Interviewer: The target is a bacterial HigA-family antidote protein: MPMKNSPHPGGFVLRQCIQPLGLTITDAAAALGVTRTTLSELVNEKRGVSPEMAVRLSKVFGGSAETWLVQQAHYDLAQVQADRIKLKRLVLTERQGD

The starting nanobody, numbered sequentially like the target, is: QVQLQESGGGLVQAGGSLRLSCAASGTTSSIQLYGWYRQAPGKERELVAGITIDGTAFYADSVKSRFTISRDNAKNTVYLQMNSLKPEDTAVYYCAAKLGAFSSKAYWGQGTQVTVSS

Predicted structure:
Amino acid sequence: MPMKNSPHPGGFVLRQCIQPLGLTITDAAAALGVTRTTLSELVNEKRGVSPEMAVRLSKVFGGSAETWLVQQAHYDLAQVQADRIKLKRLVLTERQGD
Amino acid sequence: QVQLQESGGGLVQAGGSLRLSCAASGTTSSIQLYGWYRQAPGKERELVAGITIDGTAFYADSVKSRFTISRDNAKNTVYLQMNSLKPEDTAVYYCAAKLGAFSSKAYWGQGTQVTVSS
Repeated sequence: MPMKNSPHPGGFVLRQCIQPLGLTITDAAAALGVTRTTLSELVNEKRGVSPEMAVRLSKVFGGSAETWLVQQAHYDLAQVQADRIKLKRLVLTERQGD
Repeated sequence: QVQLQESGGGLVQAGGSLRLSCAASGTTSSIQLYGWYRQAPGKERELVAGITIDGTAFYADSVKSRFTISRDNAKNTVYLQMNSLKPEDTAVYYCAAKLGAFSSKAYWGQGTQVTVSS
């Protein structure tokens, strides 16, 4: 079973955007225009990157909003245990007129 | 590589003003964020102000309305206008630059002393 490493974008924000500048969570939240609690939940991986947050991250730290959202989508997909979902493809046959 | 050179520090009376400059050189096209930080003796370095590549500024609460950060992209220079200075603003002021979101690289200047006498 293949393993995919798709890290949560919140950890990326903390280690790649906030820590290299020595910012506190409070300072970074002010830069993003969000509450400290909102950013704390993101960097602690309790909250995902919403479209609005993606735009805010793009404006302050760079990258595109789309790149931030794709990173979140990759993380979300990696949490799904696809092998545990057992389904059959629906077979669509042409209906005979009645 | 990026090099940062601060200038404009000095001794000033309380209530006075100073303008700090930070000239960036080297491979500056990748810089996304500039910041001014300060460190007083015996204290940890703290953010004073930051400015994004698109010109959006943000400030520590202690300096809001008194300090203004700005940048001149043509000169690769960032400024900190400091008005209504207080003795509490006495510190070494550092310029910092952060590359894009997908790099952990940050660059720091050597610092410039600001001393505010009462």

How does it sit?

Designer: The binder's Leu33, Tyr37, Lys98 and Trp108 surround the target's Leu21. CDR2 lies against the target's Ala31 and Val60, while CDR3 reaches its Phe12, Gln16 and Phe61. Every structure and binding effect here comes from computation, not experiment.

Interviewer: Is L33F with A101G a gain-of-affinity change?

Designer: No, predicted affinity falls, and no reliable pose emerges. Originally, Leu33 rests on the target's Leu21, and Ala101 forms a backbone hydrogen bond with its Phe61. Phenylalanine may crowd the first contact, or glycine loosen the second.

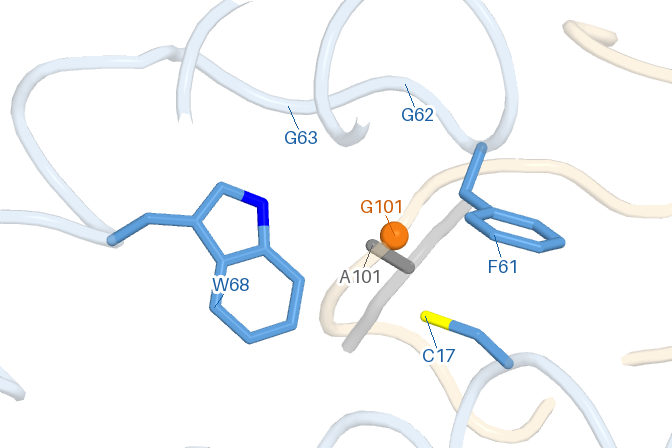
A101G near target Phe61 and Gly62, with the old side chain gray, the new orange and target residues blue. In every panel, a dashed line is a polar contact in that particular model; the text follows the consensus of the predictions, so the two can differ.

Interviewer: Tell me whether Q32D, K98T and G100M affect binding.

Designer: They seem to: modelled binding weakens, and the placement becomes uncertain. Gln32 and Gly100 only graze the target, but Lys98 bonds to its Gln16 backbone and lies across its Pro20 and Leu21. Threonine probably lacks that reach.

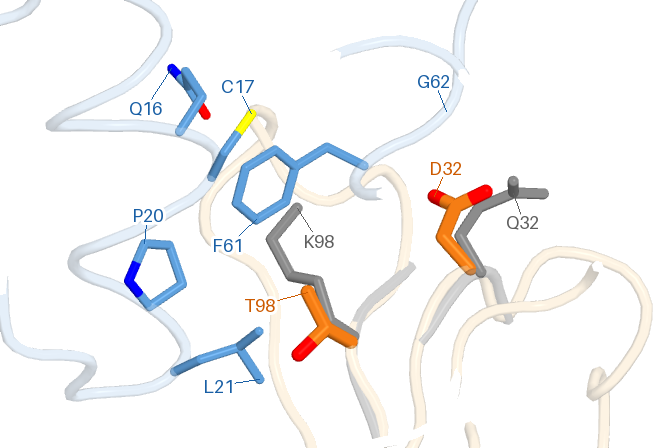
K98T and Q32D, overlaid on the earlier pose, near target Gln16, Leu21 and Phe61.

Interviewer: With G100Q and F102L, how would the binder fare?

Designer: Likely worse than the running best, with no dependable pose. Leucine removes the ring lying against the target's Phe12 and Thr67, and glutamine may restrict the loop beside its Phe61.

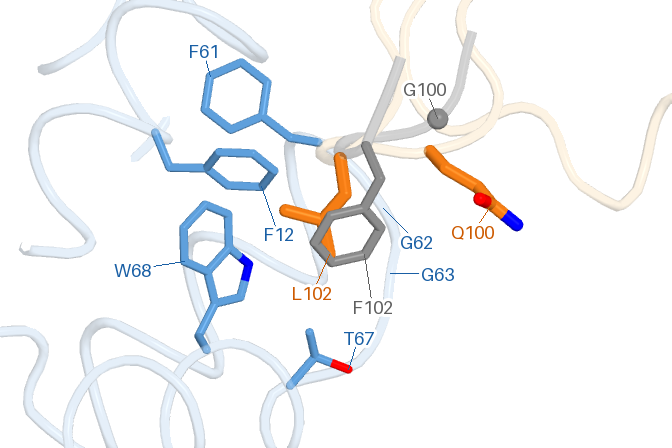
F102L and G100Q near target Phe12, Phe61 and Thr67.

Interviewer: Do K98L and F102V raise affinity?

Designer: No, computed affinity drops, and the docking is unresolved. Leucine cannot make lysine's side-chain hydrogen bond to the target's Gln16, and valine offers its Phe12 less surface. Either could matter.

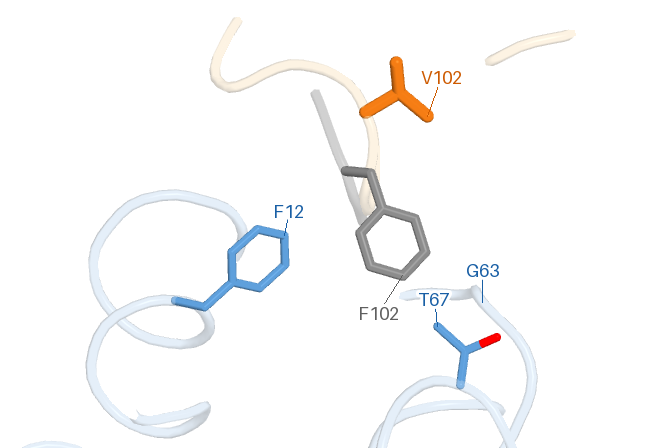
F102V, overlaid on the earlier pose, near target Phe12 and Thr67.

Interviewer: Does T52I with F58V affect binding?

Designer: Predicted binding weakens, without a clear pose. Thr52 meets the target's Val60, and Phe58 covers its Ala31. Losing a hydroxyl or a broad ring might unseat CDR2.

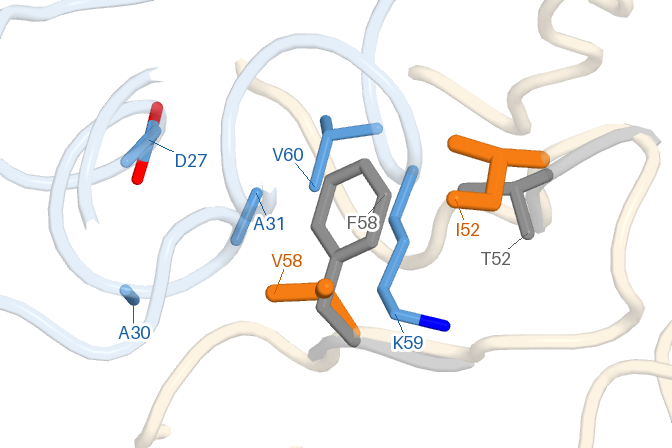
T52I and F58V, overlaid on the earlier pose, near target Ala31 and Val60.

Interviewer: How would a binder carrying T52S and A101P fare?

Designer: Likely worse, and its position is uncertain. Serine trims the side chain against the target's Val60. Proline lacks a backbone NH, which may cost Ala101's bond to the target's Phe61.

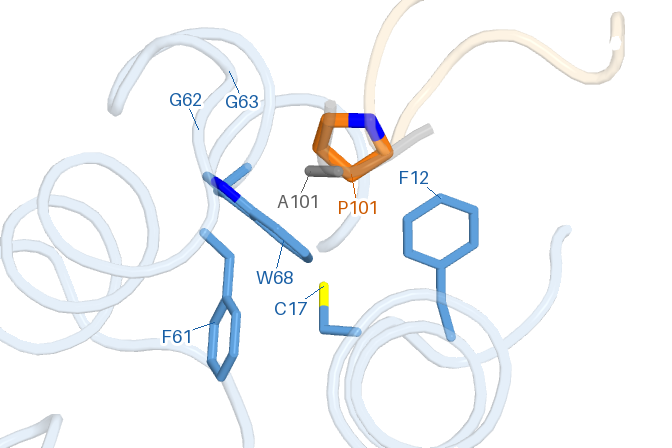
A101P near target Phe61, Gly62 and Trp68.

Interviewer: Is D54E with A101P an affinity gain?

Designer: No, a predicted loss, again without a trustworthy pose. Asp54 only brushes the target's Lys59, and glutamate keeps its charge, so the proline is a plausible but unproven cause.

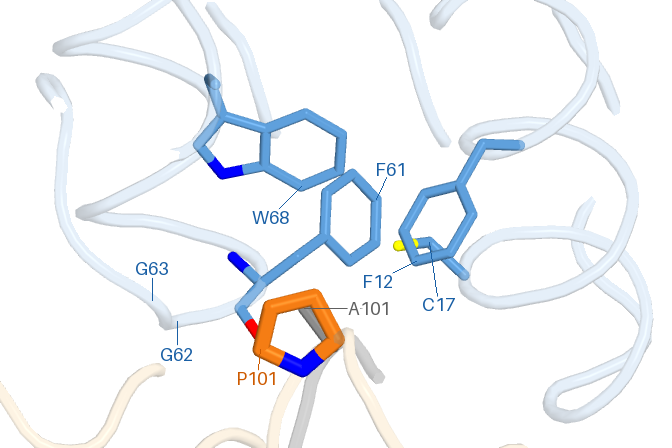
A101P beside target Phe12, Phe61 and Trp68.

Interviewer: Tell me whether G100M with A101P matters.

Designer: It seems to: modelled binding weakens, with no settled arrangement. Both mutations restrict the backbone beside the target's Phe61, perhaps too much. The starting design remains the running best.

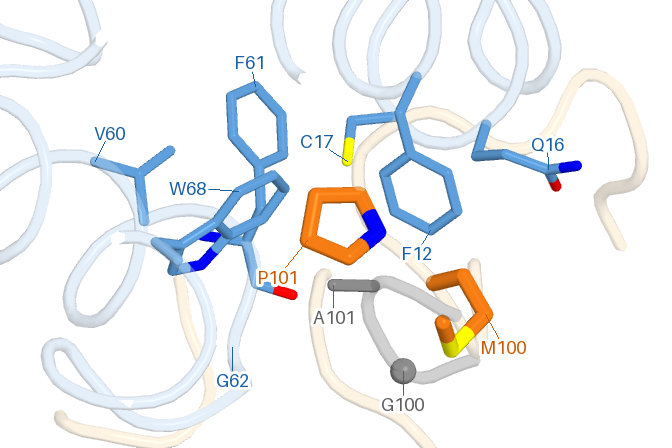
A101P and G100M, overlaid on the earlier pose, near target Phe61 and Trp68.

Interviewer: Were the binder to carry S103E and S104G, how would it fare?

Designer: Likely better, so both carry forward. Glu103 skims the target's Gln16, as serine does. Gly104 gives up a backbone hydrogen bond to that residue, while the binder's Lys98 gains contact with the target's Cys17. The loop may settle differently, though these contacts hardly explain the gain.

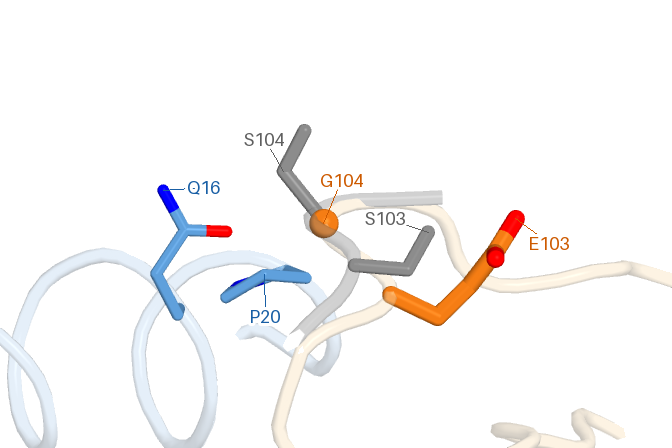
S104G and S103E near target Gln16 and Pro20.

Interviewer: Do L33S, L99Y and A101P improve affinity?

Designer: No, predicted affinity falls sharply, and no pose is convincing. Leu99 has no stable contact, but Leu33 now spans the target's Leu21 and Phe61. Small, polar serine would probably leave that greasy patch exposed.

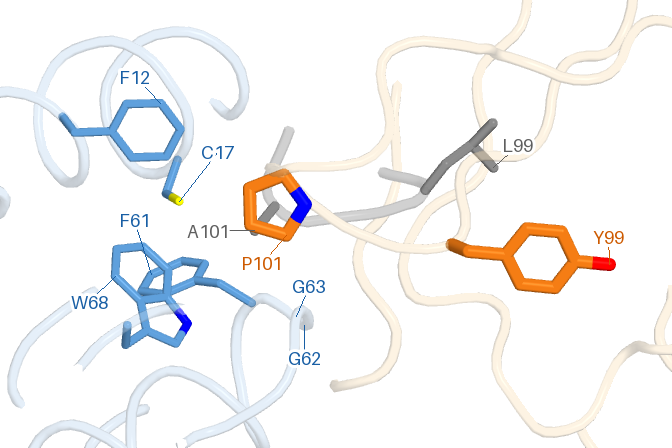
A101P and L99Y near target Phe61 and Trp68.

Interviewer: Does A57K with A101P affect binding?

Designer: It doesn't appear to in the predictions, so neither is kept. Position 57 stays clear of the target. Pro101 loses the bond to the target's Phe61 but nestles against its Gly62, Gly63 and Trp68, while the binder's Lys98 leaves Cys17. Proline can evidently fit in this background.

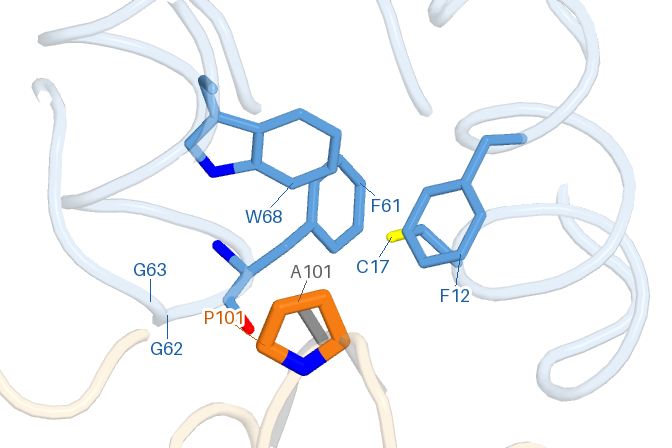
A101P near target Gly62, Gly63 and Trp68.

Interviewer: How would it fare with F58H, K105L and A106R?

Designer: Likely far worse, with no credible placement. Histidine puts a more polar ring over the target's Ala31. Lys105 grazes the target's Pro20 and Ala106 sits against it, where arginine may be too large.

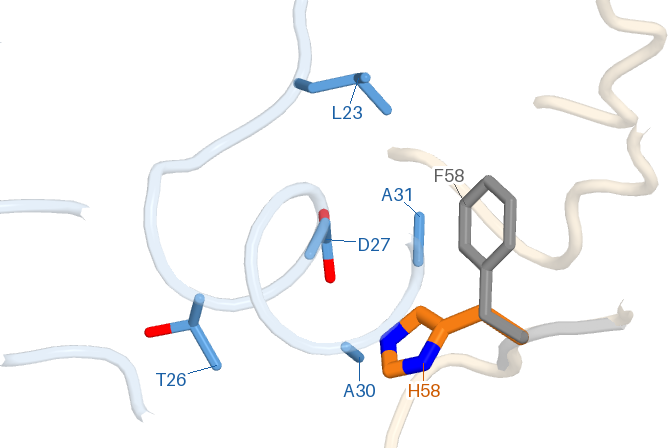
F58H, overlaid on the earlier pose, near target Asp27 and Ala31.

Interviewer: Are L33I, T52S and A101P together a gain in affinity?

Designer: Yes, predicted affinity improves, and all three join the running best. Ile33 keeps leucine's contacts with the target's Leu21 and Phe61. Ser52 retains the target's Val60 and adds a hydrogen bond to its Lys59 backbone. Pro101 and Lys98 shift as they do alongside A57K. T52S and A101P lose ground in the starting design, so context seems to matter.

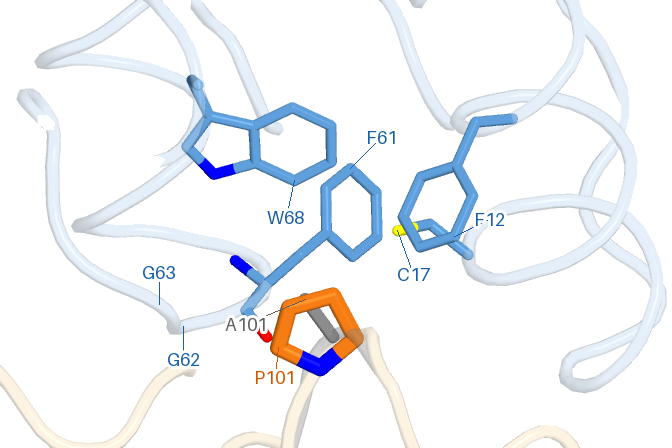
A101P beside target Gly62, Gly63 and Trp68.

Interviewer: Tell me whether F102Y affects binding.

Designer: It seems to: modelled binding improves, and tyrosine stays. The ring holds the target's Phe12 but leaves its Thr67. The binder's Gln32 gains a hydrogen bond to the target's Lys59 backbone, and Pro101's backbone gains one to its Gln16, although Ile33 slips off its Phe61. The new hydroxyl shows no bond itself, so the benefit may be indirect.

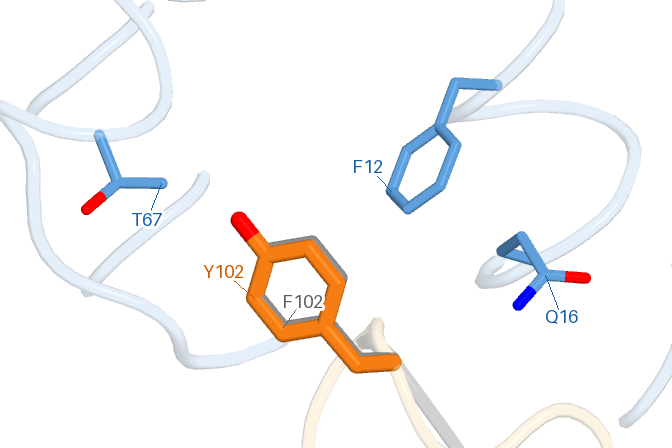
F102Y near target Phe12, Gln16 and Thr67.

Interviewer: How would G100S with Y102F compare?

Designer: Likely far worse, with the pose in doubt. Reverting the ring on the target's Phe12 undoes the last gain. But phenylalanine docks reliably in earlier designs, which casts suspicion on serine beside the target's Phe61.

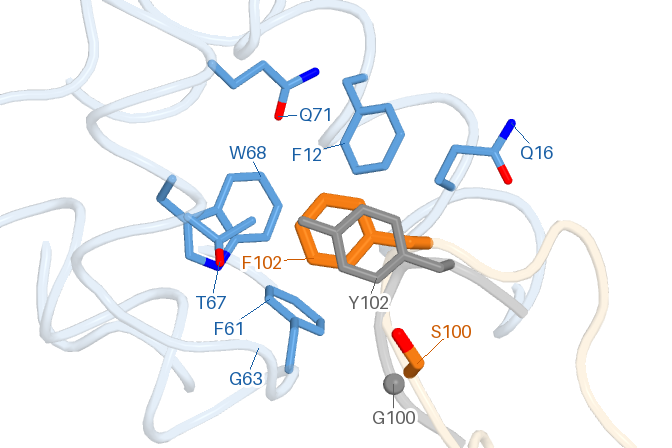
Y102F and G100S near target Phe12, Phe61 and Thr67.

Interviewer: Do D54S and A57K increase affinity?

Designer: Yes, computed affinity rises, and both are kept. Asp54 by now forms a salt bridge with the target's Lys59. Serine instead lies against that residue and bonds to its backbone, perhaps a snugger fit. Lys57 makes no lasting contact. The binder's Ile33 and Tyr102 regain the target's Phe61 and Thr67, respectively, while Gln32 loses its bond and Trp108 leaves the target's Leu21.

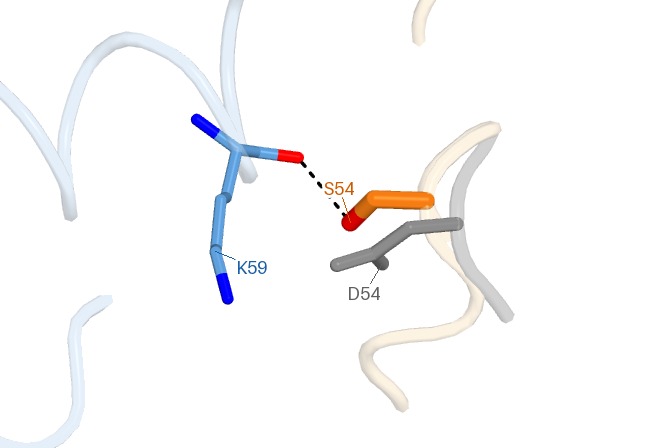
D54S beside target Lys59.

Interviewer: Does L99I affect binding?

Designer: Predicted binding weakens. Leucine's faint touch on the target's Phe61 disappears, and the hydrogen bond to its Gln16 passes from the binder's Pro101 to Gly104. Branching nearer the backbone may reshape the loop.

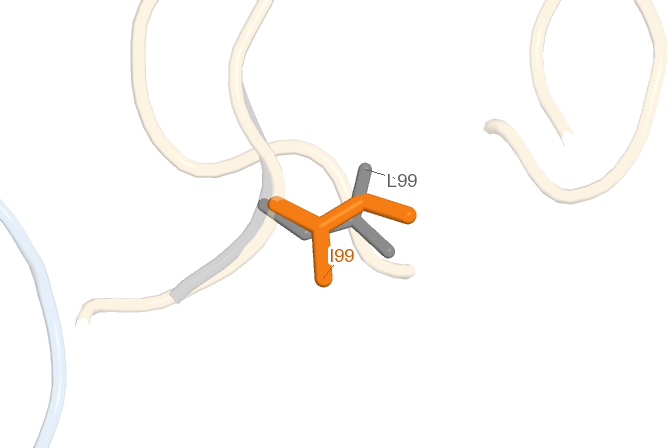
L99I, with no target residue close enough to draw.

Interviewer: Were the binder to carry I33L and G100S, how would it fare?

Designer: Likely far worse. Leu33 keeps the target's Phe61 but loses its Leu21. Ser100 only grazes Phe61, like glycine, and Pro101 loses its bond to the target's Gln16. Every variant replacing Gly100 loses ground, suggesting the loop needs glycine, though that mutation never comes alone.

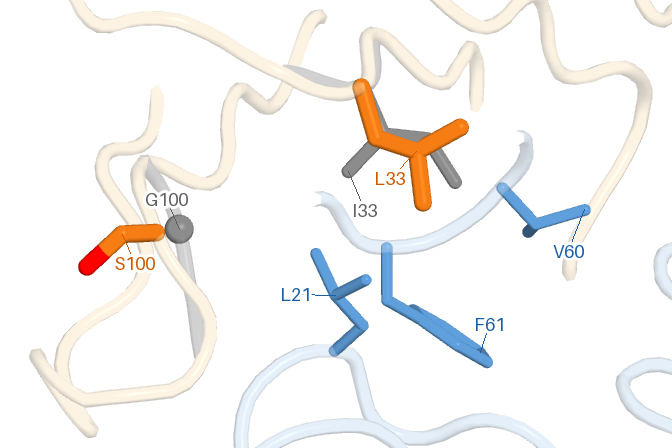
I33L and G100S near target Leu21, Val60 and Phe61.

Interviewer: Is T56D with F58Y a gain-of-affinity pair?

Designer: No, predicted affinity drops steeply. Tyr58 keeps the target's Ala31, adds its Ala30 and hydrogen-bonds to its Asp27. Position 56 trades light contact with the target's Ala31 and Val60 for a brush with its Lys59, and the binder's Ile33 loses Phe61. Placing a charge near a nonpolar patch may outweigh the extra bond.

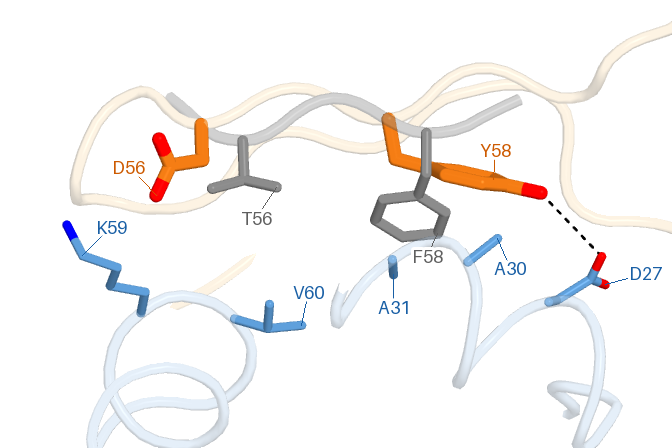
F58Y and T56D near target Asp27, Ala31 and Lys59.

Interviewer: Which design comes out best overall?

Designer: The one carrying L33I, T52S, D54S, A57K, A101P, F102Y, S103E and S104G. It has a confidently modelled interface and is predicted to bind far better than the start: QVQLQESGGGLVQAGGSLRLSCAASGTTSSIQIYGWYRQAPGKERELVAGISISGTKFYADSVKSRFTISRDNAKNTVYLQMNSLKPEDTAVYYCAAKLGPYEGKAYWGQGTQVTVSS

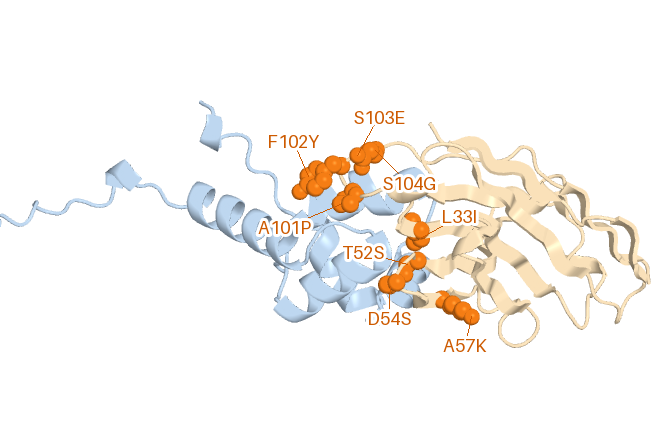
The final complex, with the target pale blue, the binder pale orange and changed side chains as orange spheres.

Interviewer: What does this target want from a binder?

Designer: The predictions favor nonpolar cover with hydrogen bonds to the target's backbone. On the binder, that means aliphatic Ile33 across the target's Leu21 and Phe61, Tyr37 bonding to its Leu21, and Leu47 against its Leu23 and Asp27. Small hydroxyl side chains at 52 and 54 suit the target's Lys59 backbone, and phenylalanine at 58 suits its Ala31.

In CDR3, they favor long Lys98 reaching the target's Gln16, Tyr102 on its Phe12, small Ala106 on its Pro20 and, in the right context, Pro101 against its Trp68. They discourage isoleucine at 99 and, less certainly because those mutations come in groups, replacing Gly100, shortening Lys98, removing the ring at 102 or making positions 33 and 58 more polar.